Interviewer: What surface of the target does this nanobody cover?

Designer: A mostly helical, charge-rich face of a CopY family transcriptional repressor from Pseudomonadota, plus a loop near its amino terminus. All structures and binding changes here are computed, not measured.

Interviewer: The target sequence is: MADTPQPSEAELELLKILWRDGPASAREIQARLPEGLAWAASTTRTVLERMRAKGLLNREEVHGVAVYAAAAGKTQVLGGVLRRLVRGVLEVDGPLPASAFSGSQVLNEAELEELTAVLNADLEKDR

The starting nanobody, our first reference, is: QVQLQESGGGLVQAGGSLRLSCAASGTISSLSEMGWYRQAPGKEREFVATIYPGGDPVYADSVKGRFTISRDNAKNTVYLQMNSLKPEDTAVYYCAVEDLSYFLTGGDYIYWGQGTQVTVSS

Modelled complex:
């Protein structure tokens, strides 16, 4: 429960849909995939079930249809992803300014400040 | 591009064990998630297990307590230890790799192996 599971790239795309649009069925999520994700409906269902097993989302039956909702907040999830990207791919040491994330269509300004503070605190611990 | 090579499938009696291996060619990032999926005849592909480097494994409910996923980061290899096998575990098992760094390059999100057949006889 305390651990925030890290989404895969595919799972993050689905989380962005759910954060933006709220709870949705697999069919609704499939219809909202970005142009670069030409997945079959069965692939979308497979990824959603993996996300449920990871605790990234909850599933409920509504009138016989599975409806999925994001289980964790944006800053908690994105903080984990960005920390690994910053350390593992970009190999950045030291603090990042909040302006490094400006222009997001996923995060508002308060969420950006929270994310930046969490990430920079974690980067300081690793020094 | 990442290429995946599965091995370890075969025929086994119910109650038996098998160990699947999947080696990824090339370098994959510390953000990669490796996992196992399966597809039985006439059914959709379903999630079995997945793991990040150094992360806790995640399992489908149907295999919890019987299957164990692990990975060797130095060899870019993921394993699936399957114990207490049942006839309903019969399927083609696919290895998959998802790597967040592919988002930065605009590449494919998921790389799939060719699959390895597991058949569990009663």
């Amino acid at each position: 429960m305390a651990d925030t599971p890290q989404p895969s790239e595919a799972e993050l795309e689905l989380l962005k849909i759910l954060w933006r649009d709220g709870p949705a069925s697999a069919r609704e999520i499939q219809a909202r995939l970005p142009e670069g994700l030409a997945w079959a409906a069965s692939t979308t269902r497979t990824v959603l079930e993996r996300m449920r097993a990871k605790g990234l989302l909850n599933r409920e039956e509504v009138h016989g249809v599975a409806v999925y909702a994001a289980a964790a907040g944006k800053t908690q999830v994105l903080g984990g992803v960005l920390r690994r990207l910053v350390r593992g791919v970009l190999e950045v040491d030291g603090p990042l300014p909040a302006s490094a994330f400006s222009g997001s269509q996923v995060l508002n300004e308060a969420e950006l400040e929270e994310l930046t503070a969490v990430l920079n605190a974690d980067l300081e611990k690793d020094r | 591009q990442v290429q995946l090579q599965e091995s370890g499938g075969g025929l086994v009696q119910a109650g038996g064990s098998l160990r699947l291996s999947c080696a990824a060619s090339g370098t994959i990032s510390s953000l990669s998630e490796m996992g196992w999926y399966r597809q039985a005849p006439g059914k959709e592909r379903e999630f079995v297990a997945t793991i990040y480097p150094g992360g806790d494994p995640v399992y489908a409910d149907s295999v919890k307590g019987r299957f164990t996923i692990s990975r060797d980061n130095a060899k870019n290899t993921v394993y699936l230890q399957m114990n207490s096998l049942k006839p309903e575990d019969t399927a083609v098992y696919y290895c998959a790799v998802e790597d967040l760094s592919y988002f930065l390059t605009g590449g494919d999100y998921i790389y799939w192996g060719q699959g390895t057949q597991v058949t569990v006889s009663s």

Numbering runs sequentially along each chain, and residues are the binder's unless called the target's. What do Glu33→Ala and Asp99→Asn do to binding?

Designer: They greatly weaken predicted binding, leaving no reliable pose. In the reference, Glu33 in CDR1 forms a salt bridge with target Lys54, while Asp99 in CDR3 only grazes target Glu9. Losing the bridge is a plausible cause, though both charges disappear together.

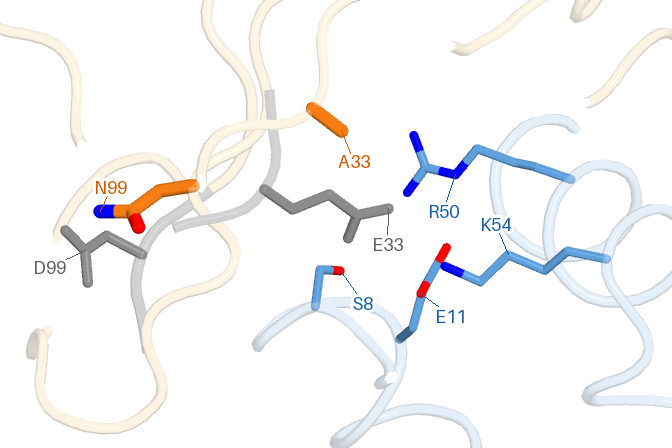
Glu33→Ala and Asp99→Asn, with old side chains gray, new ones orange, and target Ser8, Glu11, Arg50 and Lys54 blue. Throughout, dashed lines are the polar contacts of just the one model drawn; the text goes by what most predictions agree on, which may be fewer bonds.

Interviewer: How do Tyr52→Asp and Val58→Tyr, in CDR2, change binding?

Designer: They boost predicted binding, and this variant becomes the reference. Tyr52 hydrogen-bonds to the backbone of target Gln6, Pro7 and Ser8; Asp52 keeps only the Gln6 bond. The larger Tyr58 trades target Ala53 for Pro5 while staying against Lys54. The pose shifts and Glu33 gains a salt bridge to target Arg50, so the benefit may partly come from reseating the binder.

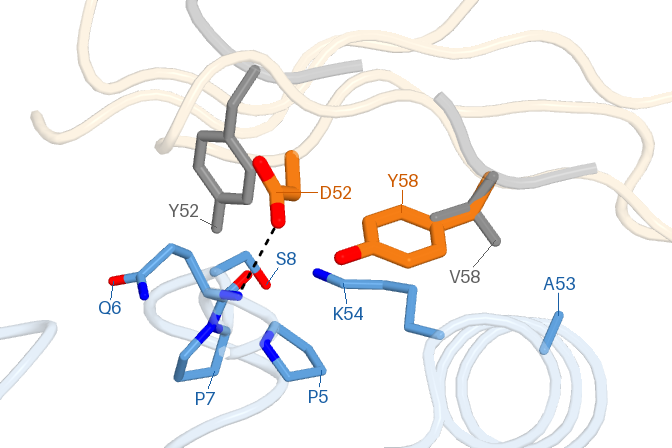
Tyr52→Asp and Val58→Tyr with target Pro5, Gln6, Ala53 and Lys54.

Interviewer: Pro53→Val with Glu98→Asp: tighter, looser or the same?

Designer: Tighter in the prediction, and both carry forward. Val53 in CDR2 keeps target Gln6 and Arg84 but leaves Pro7. Asp98 in CDR3 retains the hydrogen bond to target Ser8 and the bridge to Arg50, and now also rests against Ser8. The shorter acid may draw the loop closer, since Tyr109 gains a hydrogen bond to target Glu13.

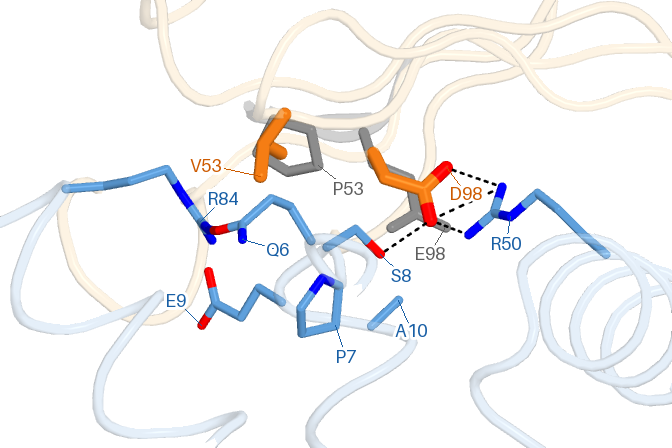
Pro53→Val and Glu98→Asp with target Gln6, Ser8, Arg50 and Arg84.

Interviewer: What do Thr50→Asp, Tyr58→Glu, Leu100→Tyr and Tyr109→Gln do?

Designer: They sharply weaken modelled binding, and no dependable pose emerges. In the reference, Thr50 and Tyr58 lie against target Lys54, Leu100 meets target Glu9, and Tyr109 spans target Glu9, Ala10, Glu13 and Leu37. New acids near a lysine apparently cannot offset disturbing this much packing.

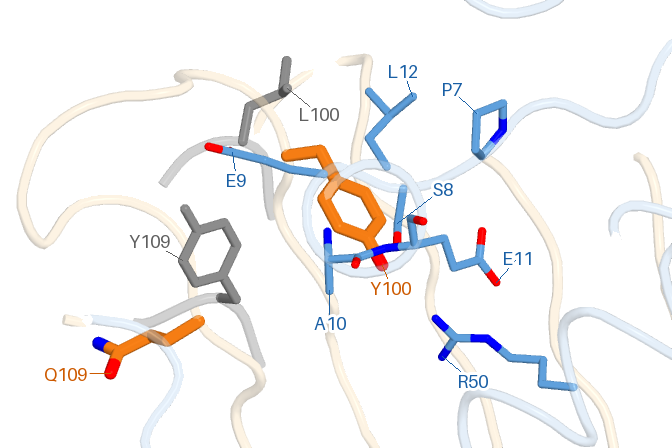
Tyr109→Gln and Leu100→Tyr, laid onto the reference pose, with target Ser8, Glu9 and Ala10.

Interviewer: How do Val53→Pro, Tyr58→Val, Asp99→Gln and Leu100→Tyr change binding?

Designer: They erode predicted binding. Tyr100 leaves target Glu9 to hydrogen-bond with the Gln6 backbone, but Asp52 loses its own bond there. Pro53 makes no lasting contact, Gln99 only brushes the target, and Val58 sits against target Ala53 and Lys54. A loosened CDR2 may outweigh the new bond.

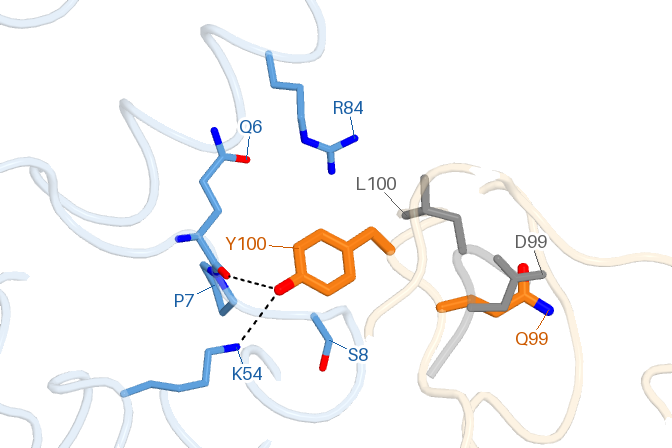
Leu100→Tyr and Asp99→Gln, with the reference laid onto the new pose, beside target Gln6, Pro7 and Ser8.

Interviewer: What is the verdict on Tyr109→Phe with Ile110→Leu?

Designer: About the same predicted binding, so the reference stays. Without the hydroxyl, Phe109 loses the hydrogen bond to target Glu13 but still touches Glu9 and Leu37. Leu110 keeps target Trp39. That bond looks dispensable when the nonpolar bulk remains.

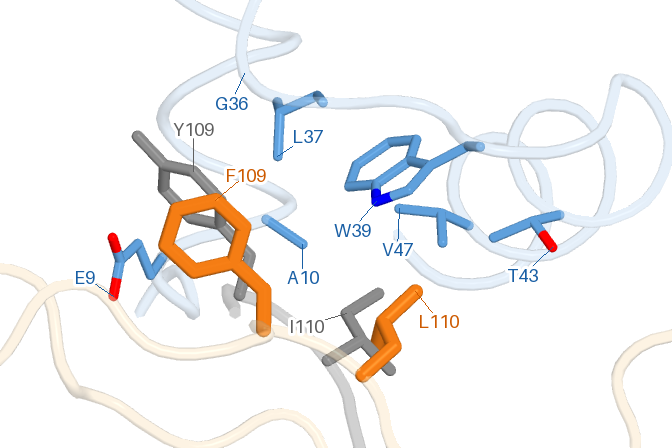
Tyr109→Phe and Ile110→Leu with target Glu9, Ala10, Leu37 and Trp39.

Interviewer: What do Glu33→Arg, Tyr58→Leu, Tyr102→His and Phe103→Val do?

Designer: They severely weaken computed binding, with no trustworthy pose. Arg33 puts a positive charge where glutamate pairs with target Arg50 and Lys54, so repulsion is likely. The other substitutions remove or alter rings touching target Lys54, Glu9 and Leu85, and may contribute.

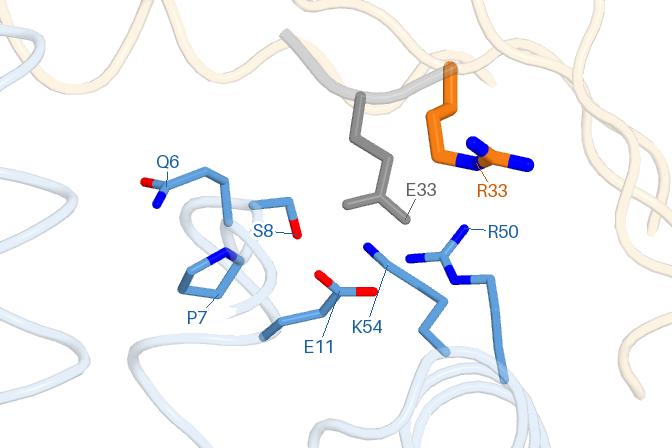
Glu33→Arg with target Glu11, Arg50 and Lys54.

Interviewer: How do Leu31→Ile, Glu33→Tyr, Asp98→Asn and Tyr102→His affect binding?

Designer: They erode it heavily in the prediction, and the binder's placement is uncertain. Both acids that bridge to target Arg50 become neutral, which is the likeliest explanation. Leu31's contacts with target Arg84, Leu85 and Val89, and Tyr102's with target Glu9, could suffer too.

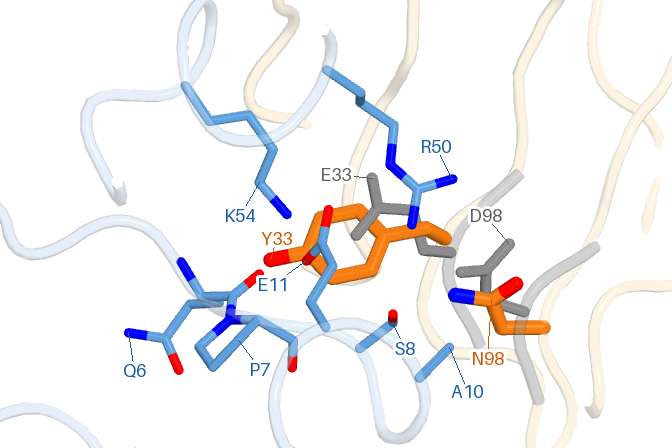
Glu33→Tyr and Asp98→Asn, laid onto the reference pose, with target Ser8, Arg50 and Lys54.

Interviewer: Ser29→Phe, Ser101→Pro, Leu104→Arg and Asp108→Leu: tighter, looser or the same?

Designer: Tighter, as modelled, and all four enter the reference. The contacts explain little. Positions 29 and 104 have no stable partner before or after, 101 still skims target Glu9, and Leu108 just reaches target Trp39. Elsewhere, Asp61 gains a bridge to target Arg52, while Phe103 loses a backbone hydrogen bond to target Glu9. Proline might stiffen CDR3, but no single substitution can take credit.

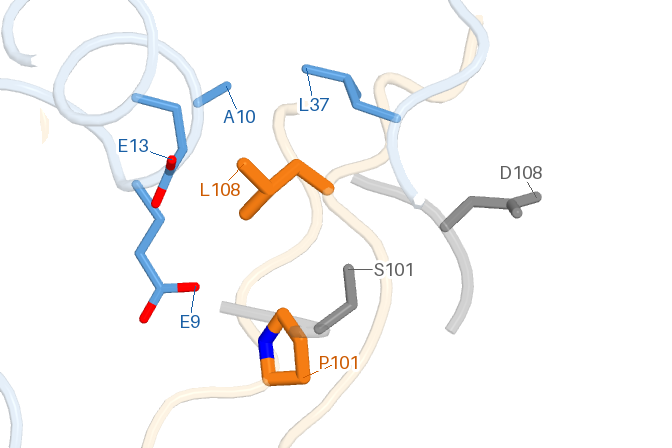
Asp108→Leu and Ser101→Pro, with the previous reference laid onto the new pose, beside target Glu9, Glu13 and Leu37.

Interviewer: What do Leu31→Ile and Tyr58→Gln do?

Designer: They greatly weaken predicted binding. Ile31 loses target Val89, and Gln58 keeps target Lys54 but not Pro5. Glu33's bridge to target Arg50 and Asp52's bond to target Gln6 also vanish, suggesting that the disturbance spreads.

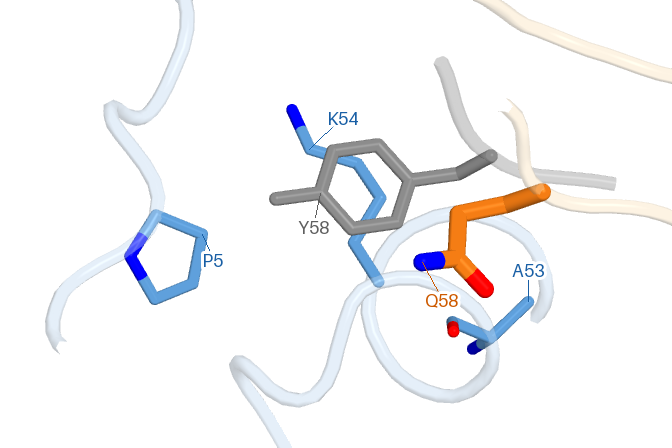
Tyr58→Gln with target Pro5, Ala53 and Lys54.

Interviewer: How do Tyr58→Val and Leu108→Ser change binding?

Designer: They erode modelled binding substantially. Ser108 gives up only a glancing touch on target Trp39. Val58 exchanges target Pro5 for Ala53, while Thr50, Asp52 and Val53 each lose a contact. The tyrosine ring may help position all of CDR2.

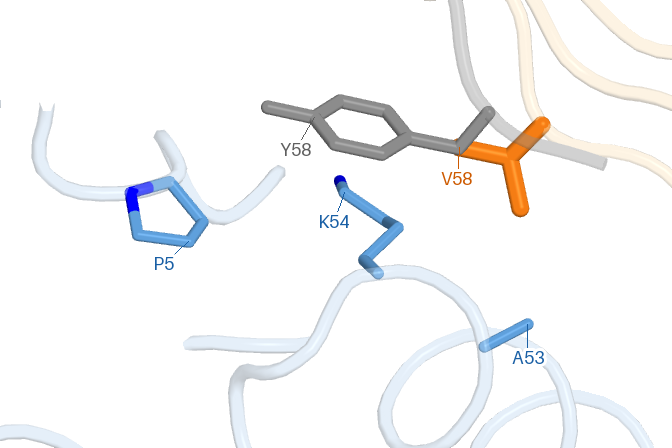
Tyr58→Val with target Pro5, Ala53 and Lys54.

Interviewer: Your verdict on Glu33→Val with Asp52→Tyr?

Designer: Far looser by prediction, with no convincing pose. Valine cannot form salt bridges with target Arg50 and Lys54. Tyr52 restores the starting residue beside target Gln6, though it may no longer suit the shifted arrangement.

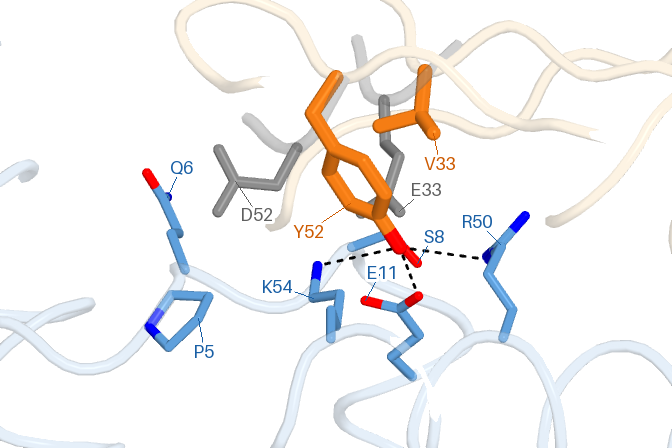
Asp52→Tyr and Glu33→Val with target Gln6, Arg50 and Lys54.

Interviewer: What do Tyr58→Val and Phe103→Arg do?

Designer: They sharply weaken computed binding. Neither side chain at 103 holds a contact, so suspicion falls on Val58, which again misses target Pro5. Glu33 loses target Arg50, Thr50 loses target Lys54, and Asp52 loses its bond to target Gln6.

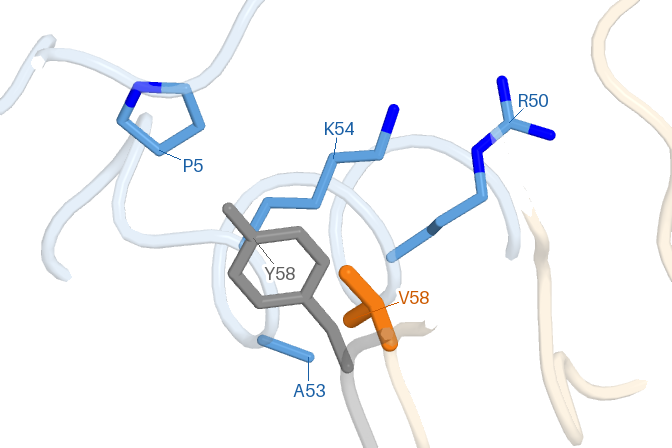
Tyr58→Val with target Pro5, Arg50, Ala53 and Lys54.

Interviewer: How do Ser30→Asp and Leu31→Ile, in CDR1, change binding?

Designer: They leave predicted binding about as it is, and the reference stands. Position 30 has no consistent contact either way, and Ile31 again loses target Val89. That loss seems cheap, which points to Tyr58→Gln as the main cost in its earlier pairing with Leu31→Ile.

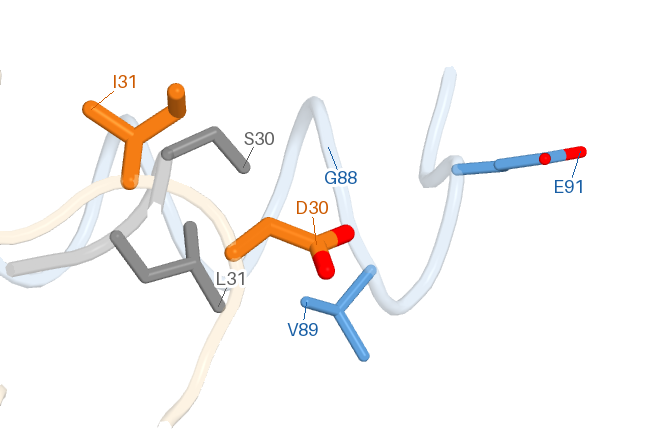
Leu31→Ile and Ser30→Asp with target Gly88, Val89 and Glu91.

Interviewer: Ser30→Asp, Tyr58→Ile, Tyr102→Gly and Phe103→Ile: tighter, looser or the same?

Designer: Much looser, as predicted. Positions 30 and 103 remain unengaged. Gly102 gives up ring packing against target Glu9 and Leu85 for a backbone hydrogen bond to Glu9. Ile58 misses target Pro5, and Thr50, Asp52 and Val53 again lose contacts. New contacts from Asp99 and Pro101 apparently cannot compensate.

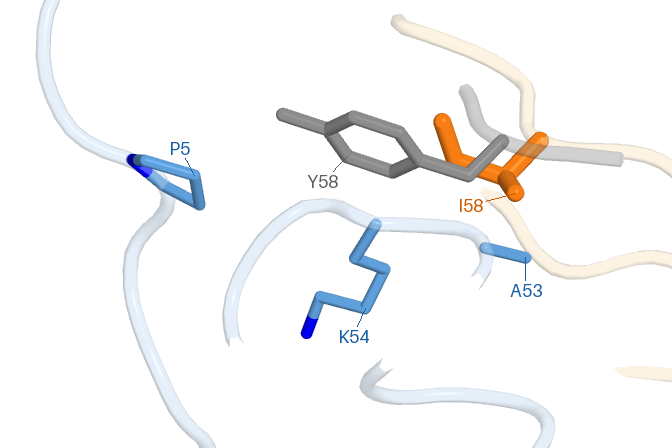
Tyr58→Ile with target Pro5, Ala53 and Lys54.

Interviewer: Which design comes out best overall?

Designer: The one carrying Ser29→Phe, Tyr52→Asp, Pro53→Val, Val58→Tyr, Glu98→Asp, Ser101→Pro, Leu104→Arg and Asp108→Leu. Its predicted binding is far better than the starting nanobody's, with moderate confidence in the interface.

Its sequence is: QVQLQESGGGLVQAGGSLRLSCAASGTIFSLSEMGWYRQAPGKEREFVATIDVGGDPYYADSVKGRFTISRDNAKNTVYLQMNSLKPEDTAVYYCAVDDLPYFRTGGLYIYWGQGTQVTVSS

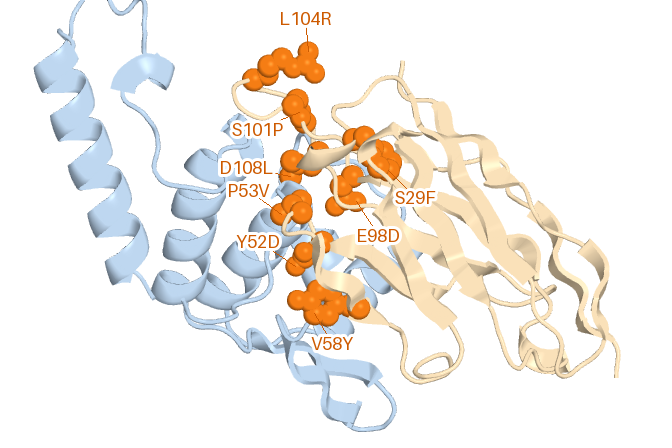
The final complex, with the target pale blue, the binder pale orange, and side chains that differ from the start as orange spheres.

Interviewer: What does this target want from a binder?

Designer: The predictions favor acids facing target Arg50 and Lys54, with Glu33 bridging both and Asp98 linking target Arg50 and Ser8. They favor tyrosine at 58, against target Pro5 and Lys54, with Asp52 and Val53 holding target Gln6. Tyr102 and Ile110 add packing from CDR3, while framework Tyr37 and Phe47 contact target Arg50 but are never varied. Positions 31, 109 and 110 appear to tolerate conservative substitutions.

They disfavor neutral or positive residues at 33, and aliphatic residues, glutamine or glutamate at 58. Because substitutions always come in groups, these preferences are inferred from recurring patterns.